# Side-chain swaps in a minibinder against a phage associated protein

The binder covers a mostly helical surface on a phage associated protein from Pseudomonadota. Charged side chains surround small alanines there, and an adjoining strand near the N-terminus offers leucines. The binder is 69 residues long and lays two helices across this surface.

Target sequence: MQVLLGEDFKRALKNYPKEDRRKIAEFIAHVQQNGLSGLPGRNKSSDNVPADDPQWLEKVRFAQRHNLWHYHIGIPKYNGGRYGDLTSAYILHYTLCDGFIKIIGFDRHPPFILPDIPK

Starting binder sequence: SGNLTKEDKKILKILDKIFEALLDIVVILIDLALKYAGTKEGKKIMKALNKAIKLFMKYLKIRRKIKAR

A model of the two together, with the target as the first chain:
């Protein structure tokens, strides 16, 4: 599956700690070789907004309009769970398209904050 | 992971420099593969990207083995 990088994410990648860049590059390599199958971390549509979020409807519609997903990348580490549903403090935001993904953000999770969609 | 020797630390520093170069190449090849998508040039760029990805996975395996000592 082809991996694309959003311009803001690509620029920010240069400034992340080396260990984080390594784990992000491992994700890029995994998806290029295997697609989204066999990933250790939780990988979910970002339309799964907490019910108590004051912007619940706006966030659900935004995530659905842009096919927005997030992946628990294991940064700084995985906090437990089972393989395929491991959680971590940091996630990657990506858009899921036909035959490719576009990585657009790297953020703490929680809080549930959706990224801007770059052009 | 065990205690790292002085030589292990030197090897890891070299591998980290190689990783930075490979990541820069991967980012460039992703952009070029998009620019030339659907062309003969784009197919060649995709082959180069896959080769860079294989090298990156090999680096990760070597790094893991050293850190596991």
């Amino acid at each position: 599956m082809q991996v694309l990088l959003g311009e803001d994410f690509k620029r920010a990648l240069k400034n992340y700690p080396k260990e984080d860049r390594r784990k992000i590059a491992e994700f890029i390599a995994h998806v290029q070789q295997n697609g989204l199958s066999g990933l250790p971390g939780r990988n979910k549509s970002s339309d799964n907004v907490p019910a108590d979020d004051p912007q619940w409807l706006e966030k659900v519609r935004f995530a659905q309009r842009h096919n927005l997903w997030h992946y628990h990348i294991g940064i700084p580490k995985y906090n437990g769970g089972r393989y395929g549903d491991l959680t971590s403090a940091y996630i990657l935001h990506y858009t899921l398209c036909d035959g490719f993904i576009k990585i657009i953000g790297f953020d703490r999770h929680p809080p549930f904050i959706l990224p801007d969609i770059p052009k | 992971s065990g205690n790292l020797t002085k030589e292990d630390k030197k090897i890891l520093k070299i591998l980290d420099k190689i990783f930075e170069a490979l990541l820069d190449i991967v980012v460039i090849l992703i952009d070029l593969a998009l620019k030339y998508a659907g062309t003969k040039e784009g197919k060649k760029i995709m082959k180069a990207l896959n080769k860079a990805i294989k090298l990156f996975m090999k680096y990760l395996k070597i790094r893991r083995k050293i850190k596991a000592r």

All structures and binding outcomes here are predicted by computation, not measured at the bench. Each candidate makes one swap in the parent sequence, meaning the best design so far, and is compared with it. A swap is carried forward only if the candidate ranks higher.

1. Glu20→Gln changes a residue on the binder's first helix that forms a salt bridge with target Arg21. The candidate ranks far lower, and no reliable bound structure emerges. Glutamine has nearly the shape of glutamate but lacks its charge, so attraction to the arginine is probably what matters here.

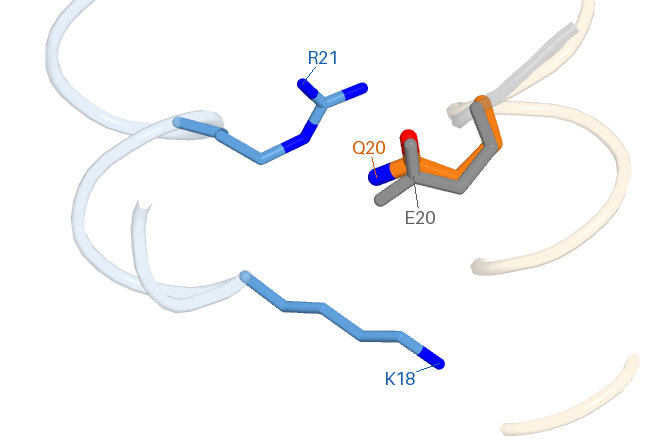
Glu20→Gln overlaid on the parent's pose, with the old side chain in gray, the new one in orange, and target Lys18 and Arg21 in blue. These views use one predicted model apiece and draw its polar contacts as dashes; the discussion ignores those that don't recur across predictions.

2. Leu49→Ile alters a second-helix residue that only grazes target Gln32. Binding is predicted to be much weaker, and the binder's placement becomes uncertain. So marginal a contact does not explain the loss, although branching closer to the backbone might disturb the binder's own packing.

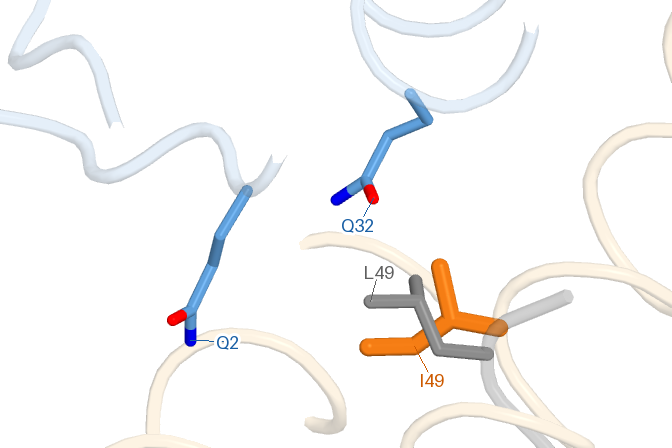
Leu49→Ile beside target Gln2 and Gln32.

3. Ile30→Phe enlarges a first-helix side chain that rests against Leu4 on the target's strand. The modelled interface deteriorates sharply, leaving no trustworthy pose. Both side chains are hydrophobic, which suggests a problem of shape: a rigid ring may not fit where the helix meets the strand.

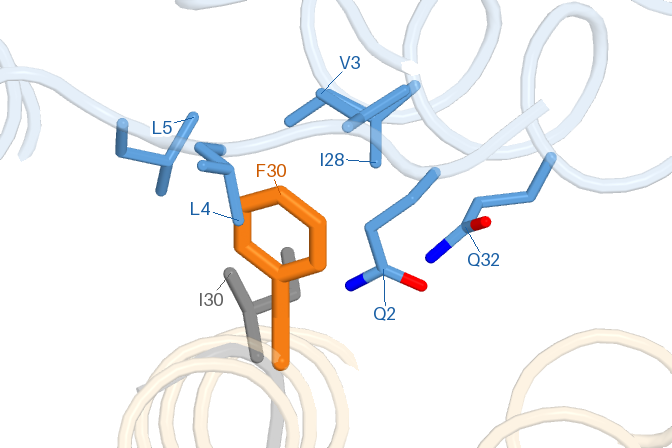
Ile30→Phe overlaid on the parent's pose, near target Gln2, Val3, Leu4, Leu5, Ile28 and Gln32.

4. Phe56→His replaces a second-helix ring that lies over target Ala25, Glu26 and Ala29. The swap is predicted to be strongly deleterious, and the complex cannot be modelled with confidence. Alanines leave room on a helix surface for a nonpolar ring, and the smaller, more polar histidine probably covers that patch poorly.

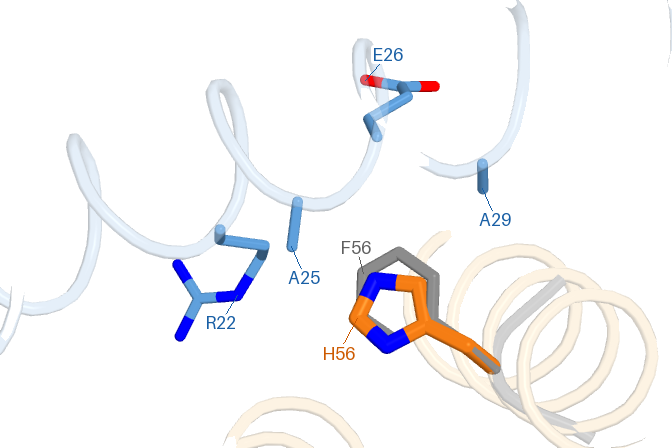
Phe56→His superimposed on the parent's pose, with target Arg22, Ala25, Glu26 and Ala29.

5. Leu23→Ile reshapes a first-helix residue in contact with target Leu13 and Arg21. This candidate ranks higher and becomes the parent sequence. Ile23 keeps the Arg21 contact and trades Leu13 for Ala25. Binder Glu20 now packs against target Lys18 and Arg21, and binder Asp24 gains a salt bridge to Arg21, while the bridges from binder Asp16 to target Arg22 and binder Arg63 to target Glu19 disappear. Isoleucine's branching may seat the helix better around Arg21.

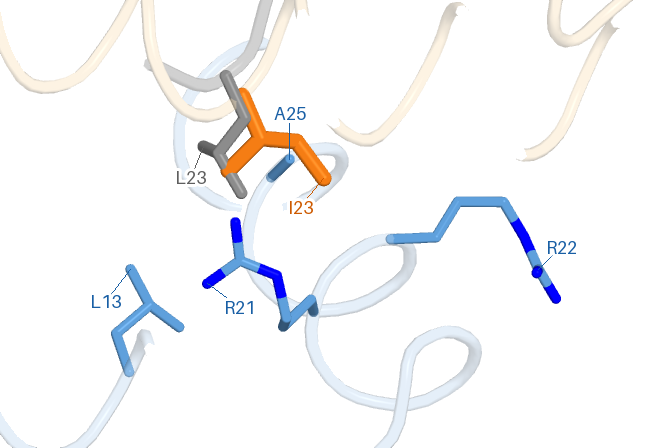
Leu23→Ile among target Leu13, Arg21, Arg22 and Ala25.

6. Leu49→Met puts a flexible, unbranched chain in place of the leucine that brushes target Gln32. The candidate is predicted to bind more weakly. Met49 makes only glancing contact with target Gln2 and Gln32, which leaves the result unexplained. Since isoleucine also ranks below it, leucine may simply suit the binder's own structure.

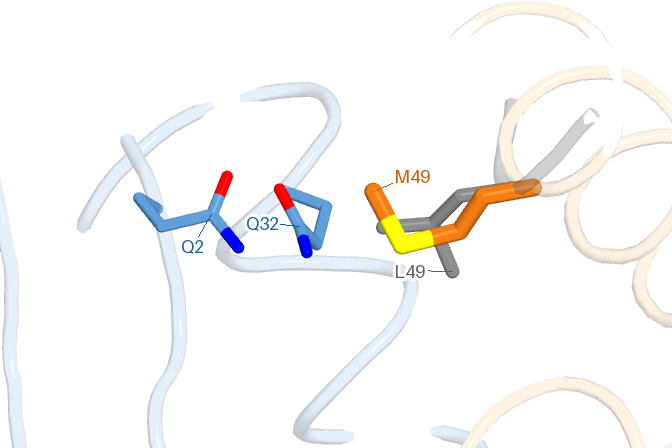
Leu49→Met with target Gln2 and Gln32.

7. Ile23→Asp brings a negative charge to the first-helix position that sits against target Arg21 and Ala25. Predicted binding weakens greatly, with no dependable pose. A nearby arginine does not guarantee a useful salt bridge. Aspartate gives up nonpolar surface and would probably have to shed water at considerable cost to occupy this spot.

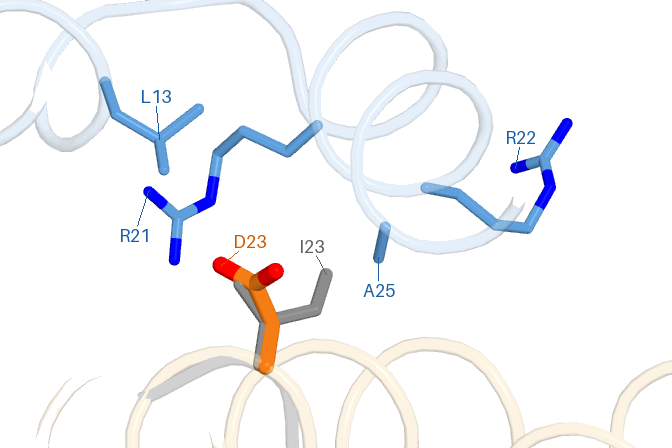
Ile23→Asp overlaid on the parent's pose, among target Leu13, Arg21, Arg22 and Ala25.

8. Phe56→Tyr adds a hydroxyl to the ring that, in the current parent sequence, contacts target Ala25 and Glu26. The candidate ranks far lower and has no well-defined placement on the target. The hydroxyl may lack either room or a hydrogen-bonding partner. Together with histidine, this points to a preference for a wholly nonpolar ring.

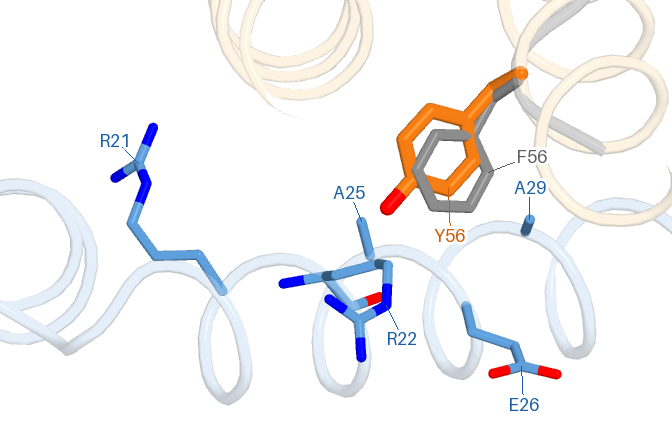
Phe56→Tyr laid onto the parent's pose, with target Arg21, Arg22, Ala25, Glu26 and Ala29.

9. Asp31→Glu lengthens a first-helix acid that pairs with target Lys10. The swap is predicted to weaken binding substantially. Glu31 retains the salt bridge and packs against Lys10, but it also lies close to target Glu7. Repulsion may contribute, although Asp31 has the same acidic neighbour in the starting design, so the contacts do not fully account for so large a loss.

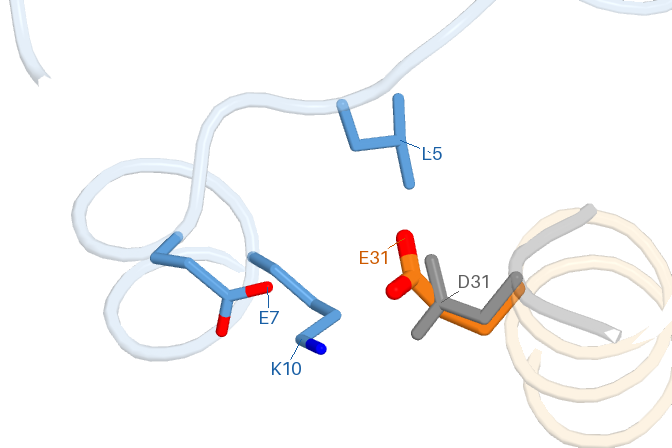
Asp31→Glu near target Leu5, Glu7 and Lys10.

10. Val27→Ala trims a first-helix side chain nestled against target Leu5 and Lys10. The modelled interface deteriorates severely. The binder adopts a different pose, in which Ala27 lightly touches target Leu57 and Arg61. Valine's methyl groups probably help hold the original arrangement by filling the space beside the leucine and the lysine's hydrocarbon stem.

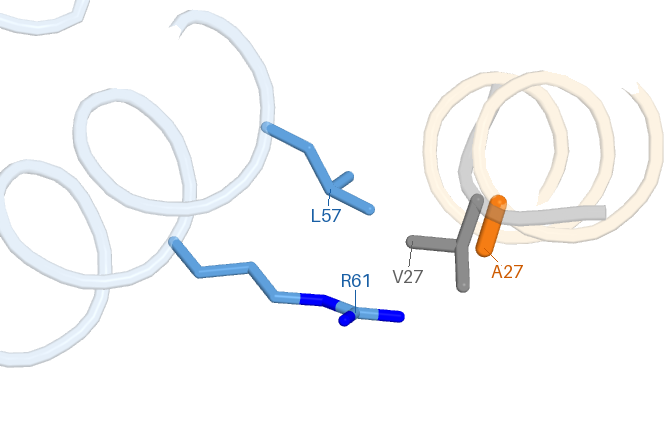
Val27→Ala with the parent binder laid onto the new pose, beside target Leu57 and Arg61.

11. Val27→Glu places a longer, acidic side chain at the same contact with target Leu5 and Lys10. This candidate is predicted to bind far more weakly, and its position on the target is unresolved. Any attraction to the lysine seems unable to replace the lost hydrophobic fit, in keeping with the alanine result.

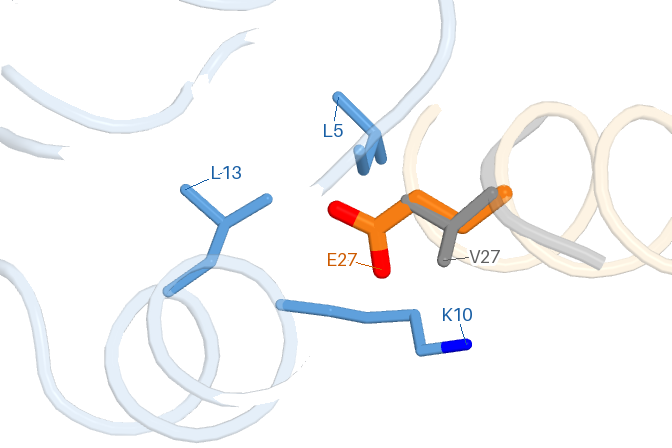
Val27→Glu overlaid on the parent's pose, with target Leu5, Lys10 and Leu13.

12. Arg64→Ser shortens a residue near the end of the second helix that forms a salt bridge with target Glu26. The predicted effect is strongly deleterious, and no convincing complex results. Serine has neither the reach nor the charge of arginine, so loss of that ion pair is the likely cause.

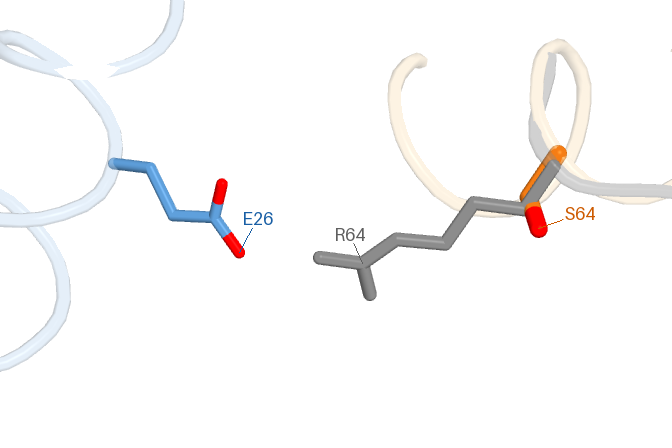
Arg64→Ser superimposed on the parent's pose, opposite target Glu26.

13. Glu20→Tyr substitutes an aromatic ring for the acid that now lies against target Lys18 and pairs with Arg21. The candidate falls far below the parent sequence in rank, without a reliable pose. Tyrosine and glutamine differ greatly in shape but are both neutral, which strengthens the case for a negative charge facing this basic patch.

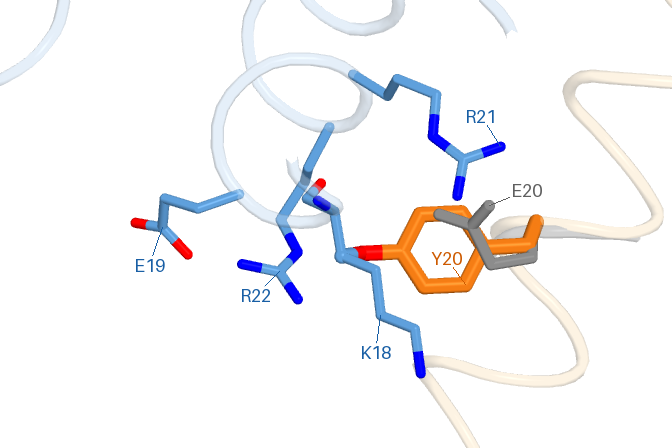
Glu20→Tyr near target Lys18, Glu19, Arg21 and Arg22.

14. Arg64→Val exchanges the binder's salt-bridge partner for target Glu26 for a compact hydrophobic residue. Binding is expected to be much weaker, and the docking is uncertain. Neither polar serine nor nonpolar valine stands in for arginine, so the position probably needs a long, positively charged side chain.

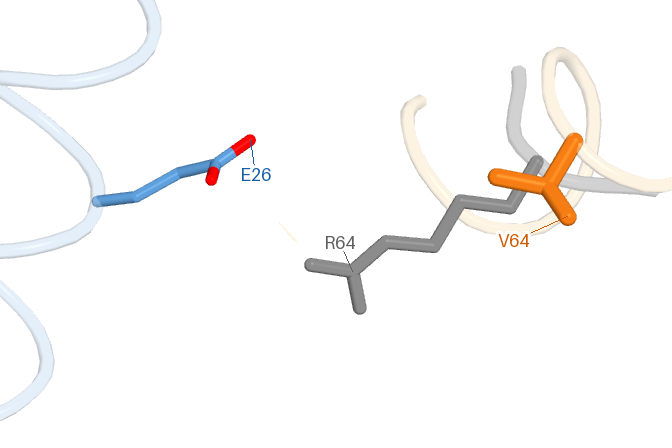
Arg64→Val with target Glu26.

15. Phe19→Leu reduces a first-helix side chain that leans on target Arg22. The swap is predicted to strengthen binding and joins Ile23 in the parent sequence. Leu19 itself only skims Arg22, but binder Asp16 regains its salt bridge to that arginine and binder Ile23 now touches it too. Binder Met57 gains contact with target Glu26, while binder Glu20 loses its packing against target Arg21. Removing the bulky ring may let neighbouring residues settle closer.

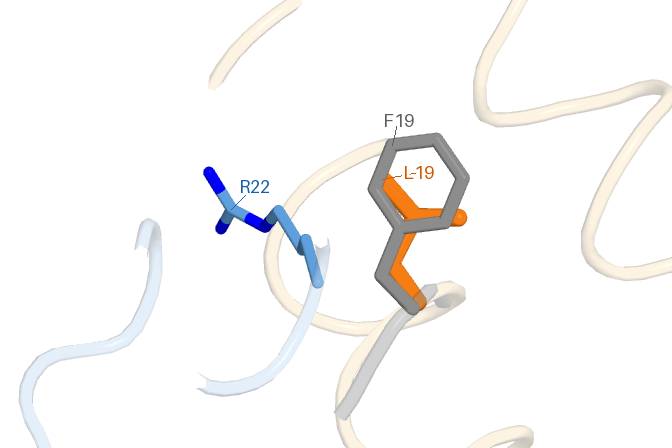
Phe19→Leu beside target Arg22.

16. Leu60→Gln introduces an amide where the second helix presses against target Arg22 and Glu26. The candidate ranks lower. Gln60 keeps both contacts and adds a hydrogen bond to Glu26, and binder Leu19 packs against Arg22. A new hydrogen bond often just replaces one made with water, and here it probably fails to repay the loss of leucine's nonpolar surface against the stems of these charged residues.

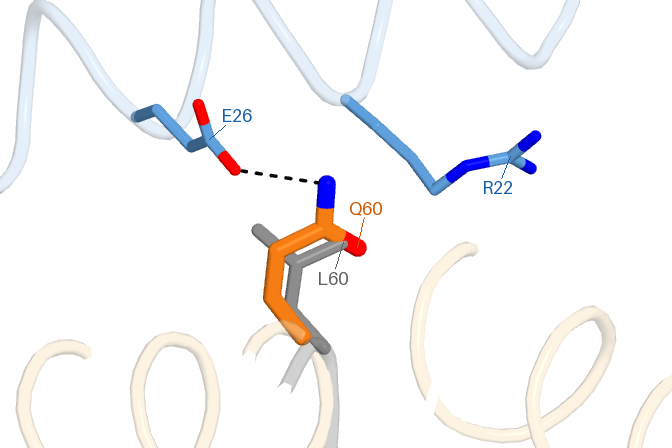
Leu60→Gln with target Arg22 and Glu26.

17. Ile23→Leu restores the starting residue, now alongside Leu19, at a position touching target Arg21, Arg22 and Ala25. The modelled interface deteriorates. Leu23 reaches Arg21 and Ala25 but not Arg22, and binder Phe56 loses contact with target Glu26. Isoleucine thus outranks leucine with either residue at position 19, probably because its shape fits the target helix better.

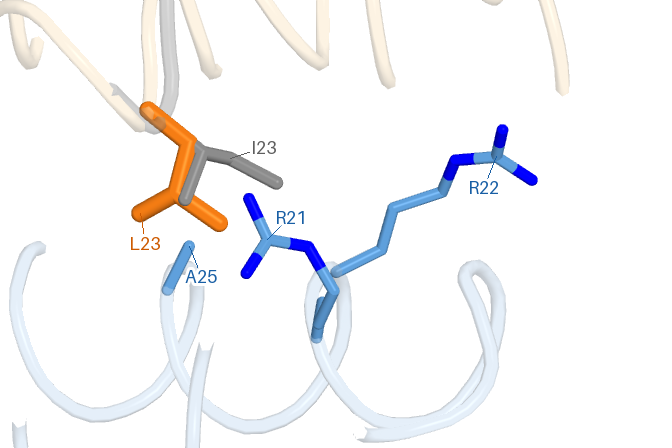
Ile23→Leu among target Arg21, Arg22 and Ala25.

18. Phe56→Trp expands the second-helix ring that now covers target Arg22, Ala25 and Glu26. The candidate is predicted to bind much more weakly and yields no credible bound arrangement. The indole may be too large, and like histidine and tyrosine it adds a polar group. Aromatic character alone is apparently not enough here.

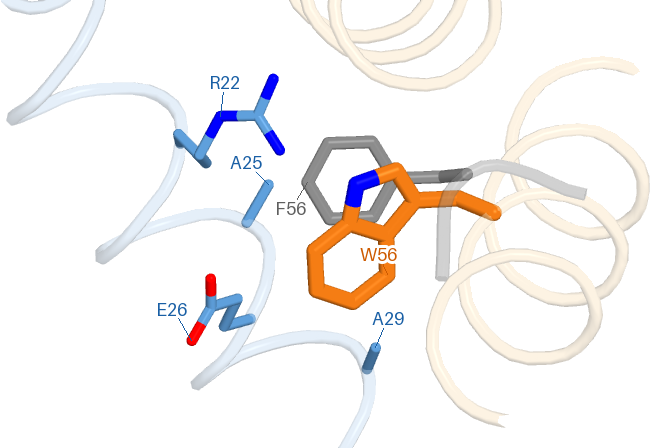
Phe56→Trp near target Arg22, Ala25, Glu26 and Ala29.

19. Arg63→Tyr removes a charge from the second helix, where the arginine once again pairs with target Glu19 but also lies against the like-charged target Arg22. The swap is predicted to be beneficial and is kept. Tyr63 gives up the salt bridge and only grazes Arg22, yet binder Leu19 now packs against Arg22 and binder Glu20 forms a salt bridge with it. Relieving the repulsion plausibly frees this target arginine to engage the first helix.

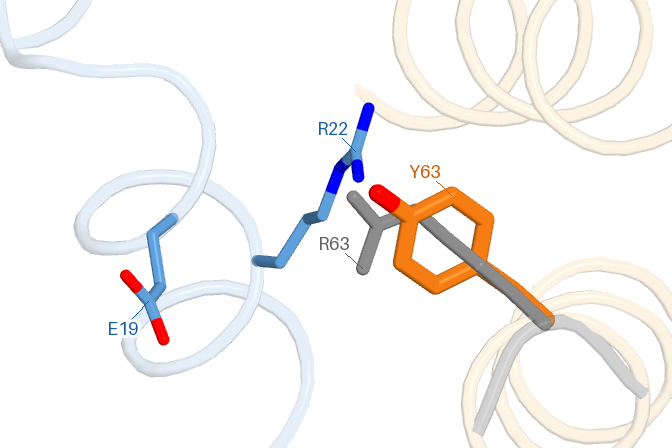
Arg63→Tyr beside target Glu19 and Arg22.

The best design overall is candidate 19, which carries Leu23→Ile, Phe19→Leu and Arg63→Tyr. It ranks far higher than the starting design, and its interface is predicted with confidence.

Final binder sequence: SGNLTKEDKKILKILDKILEALIDIVVILIDLALKYAGTKEGKKIMKALNKAIKLFMKYLKIYRKIKAR

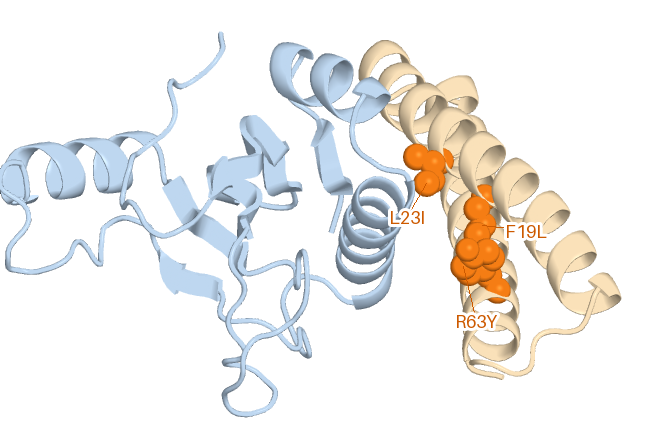
The whole final complex, with the target in pale blue, the binder in pale orange and the side chains that differ from the start as orange spheres.

On this target, the predictions favor an acidic first helix facing the basic patch. Binder Asp16 pairs with target Arg22, Asp24 with Arg21, and Glu20 with both. Of these acids only Glu20 is varied, and both neutral replacements rank far lower. Around target Arg22, the binder does better with leucine than phenylalanine at 19, and with tyrosine than arginine at 63. Elsewhere, the preferred charges are the short Asp31 against target Lys10 and the long Arg64 against target Glu26.

The predictions also favor closely fitted nonpolar side chains: binder Ile23, Phe56 and Leu60 along the target helix from Arg21 to Glu26, and binder Val27 and Ile30 against target Leu5. Binder Leu34, Met46, Ile53 and Met57 extend the contact surface but are not varied, and Leu49 is best retained despite its slight contact. The changes to avoid are polar groups at binder positions 23, 27, 56 and 60, larger side chains at 30 and 56, and a smaller one at 27. Even swaps that preserve charge or hydrophobicity deserve caution, because length and branching also shift predicted binding on this surface.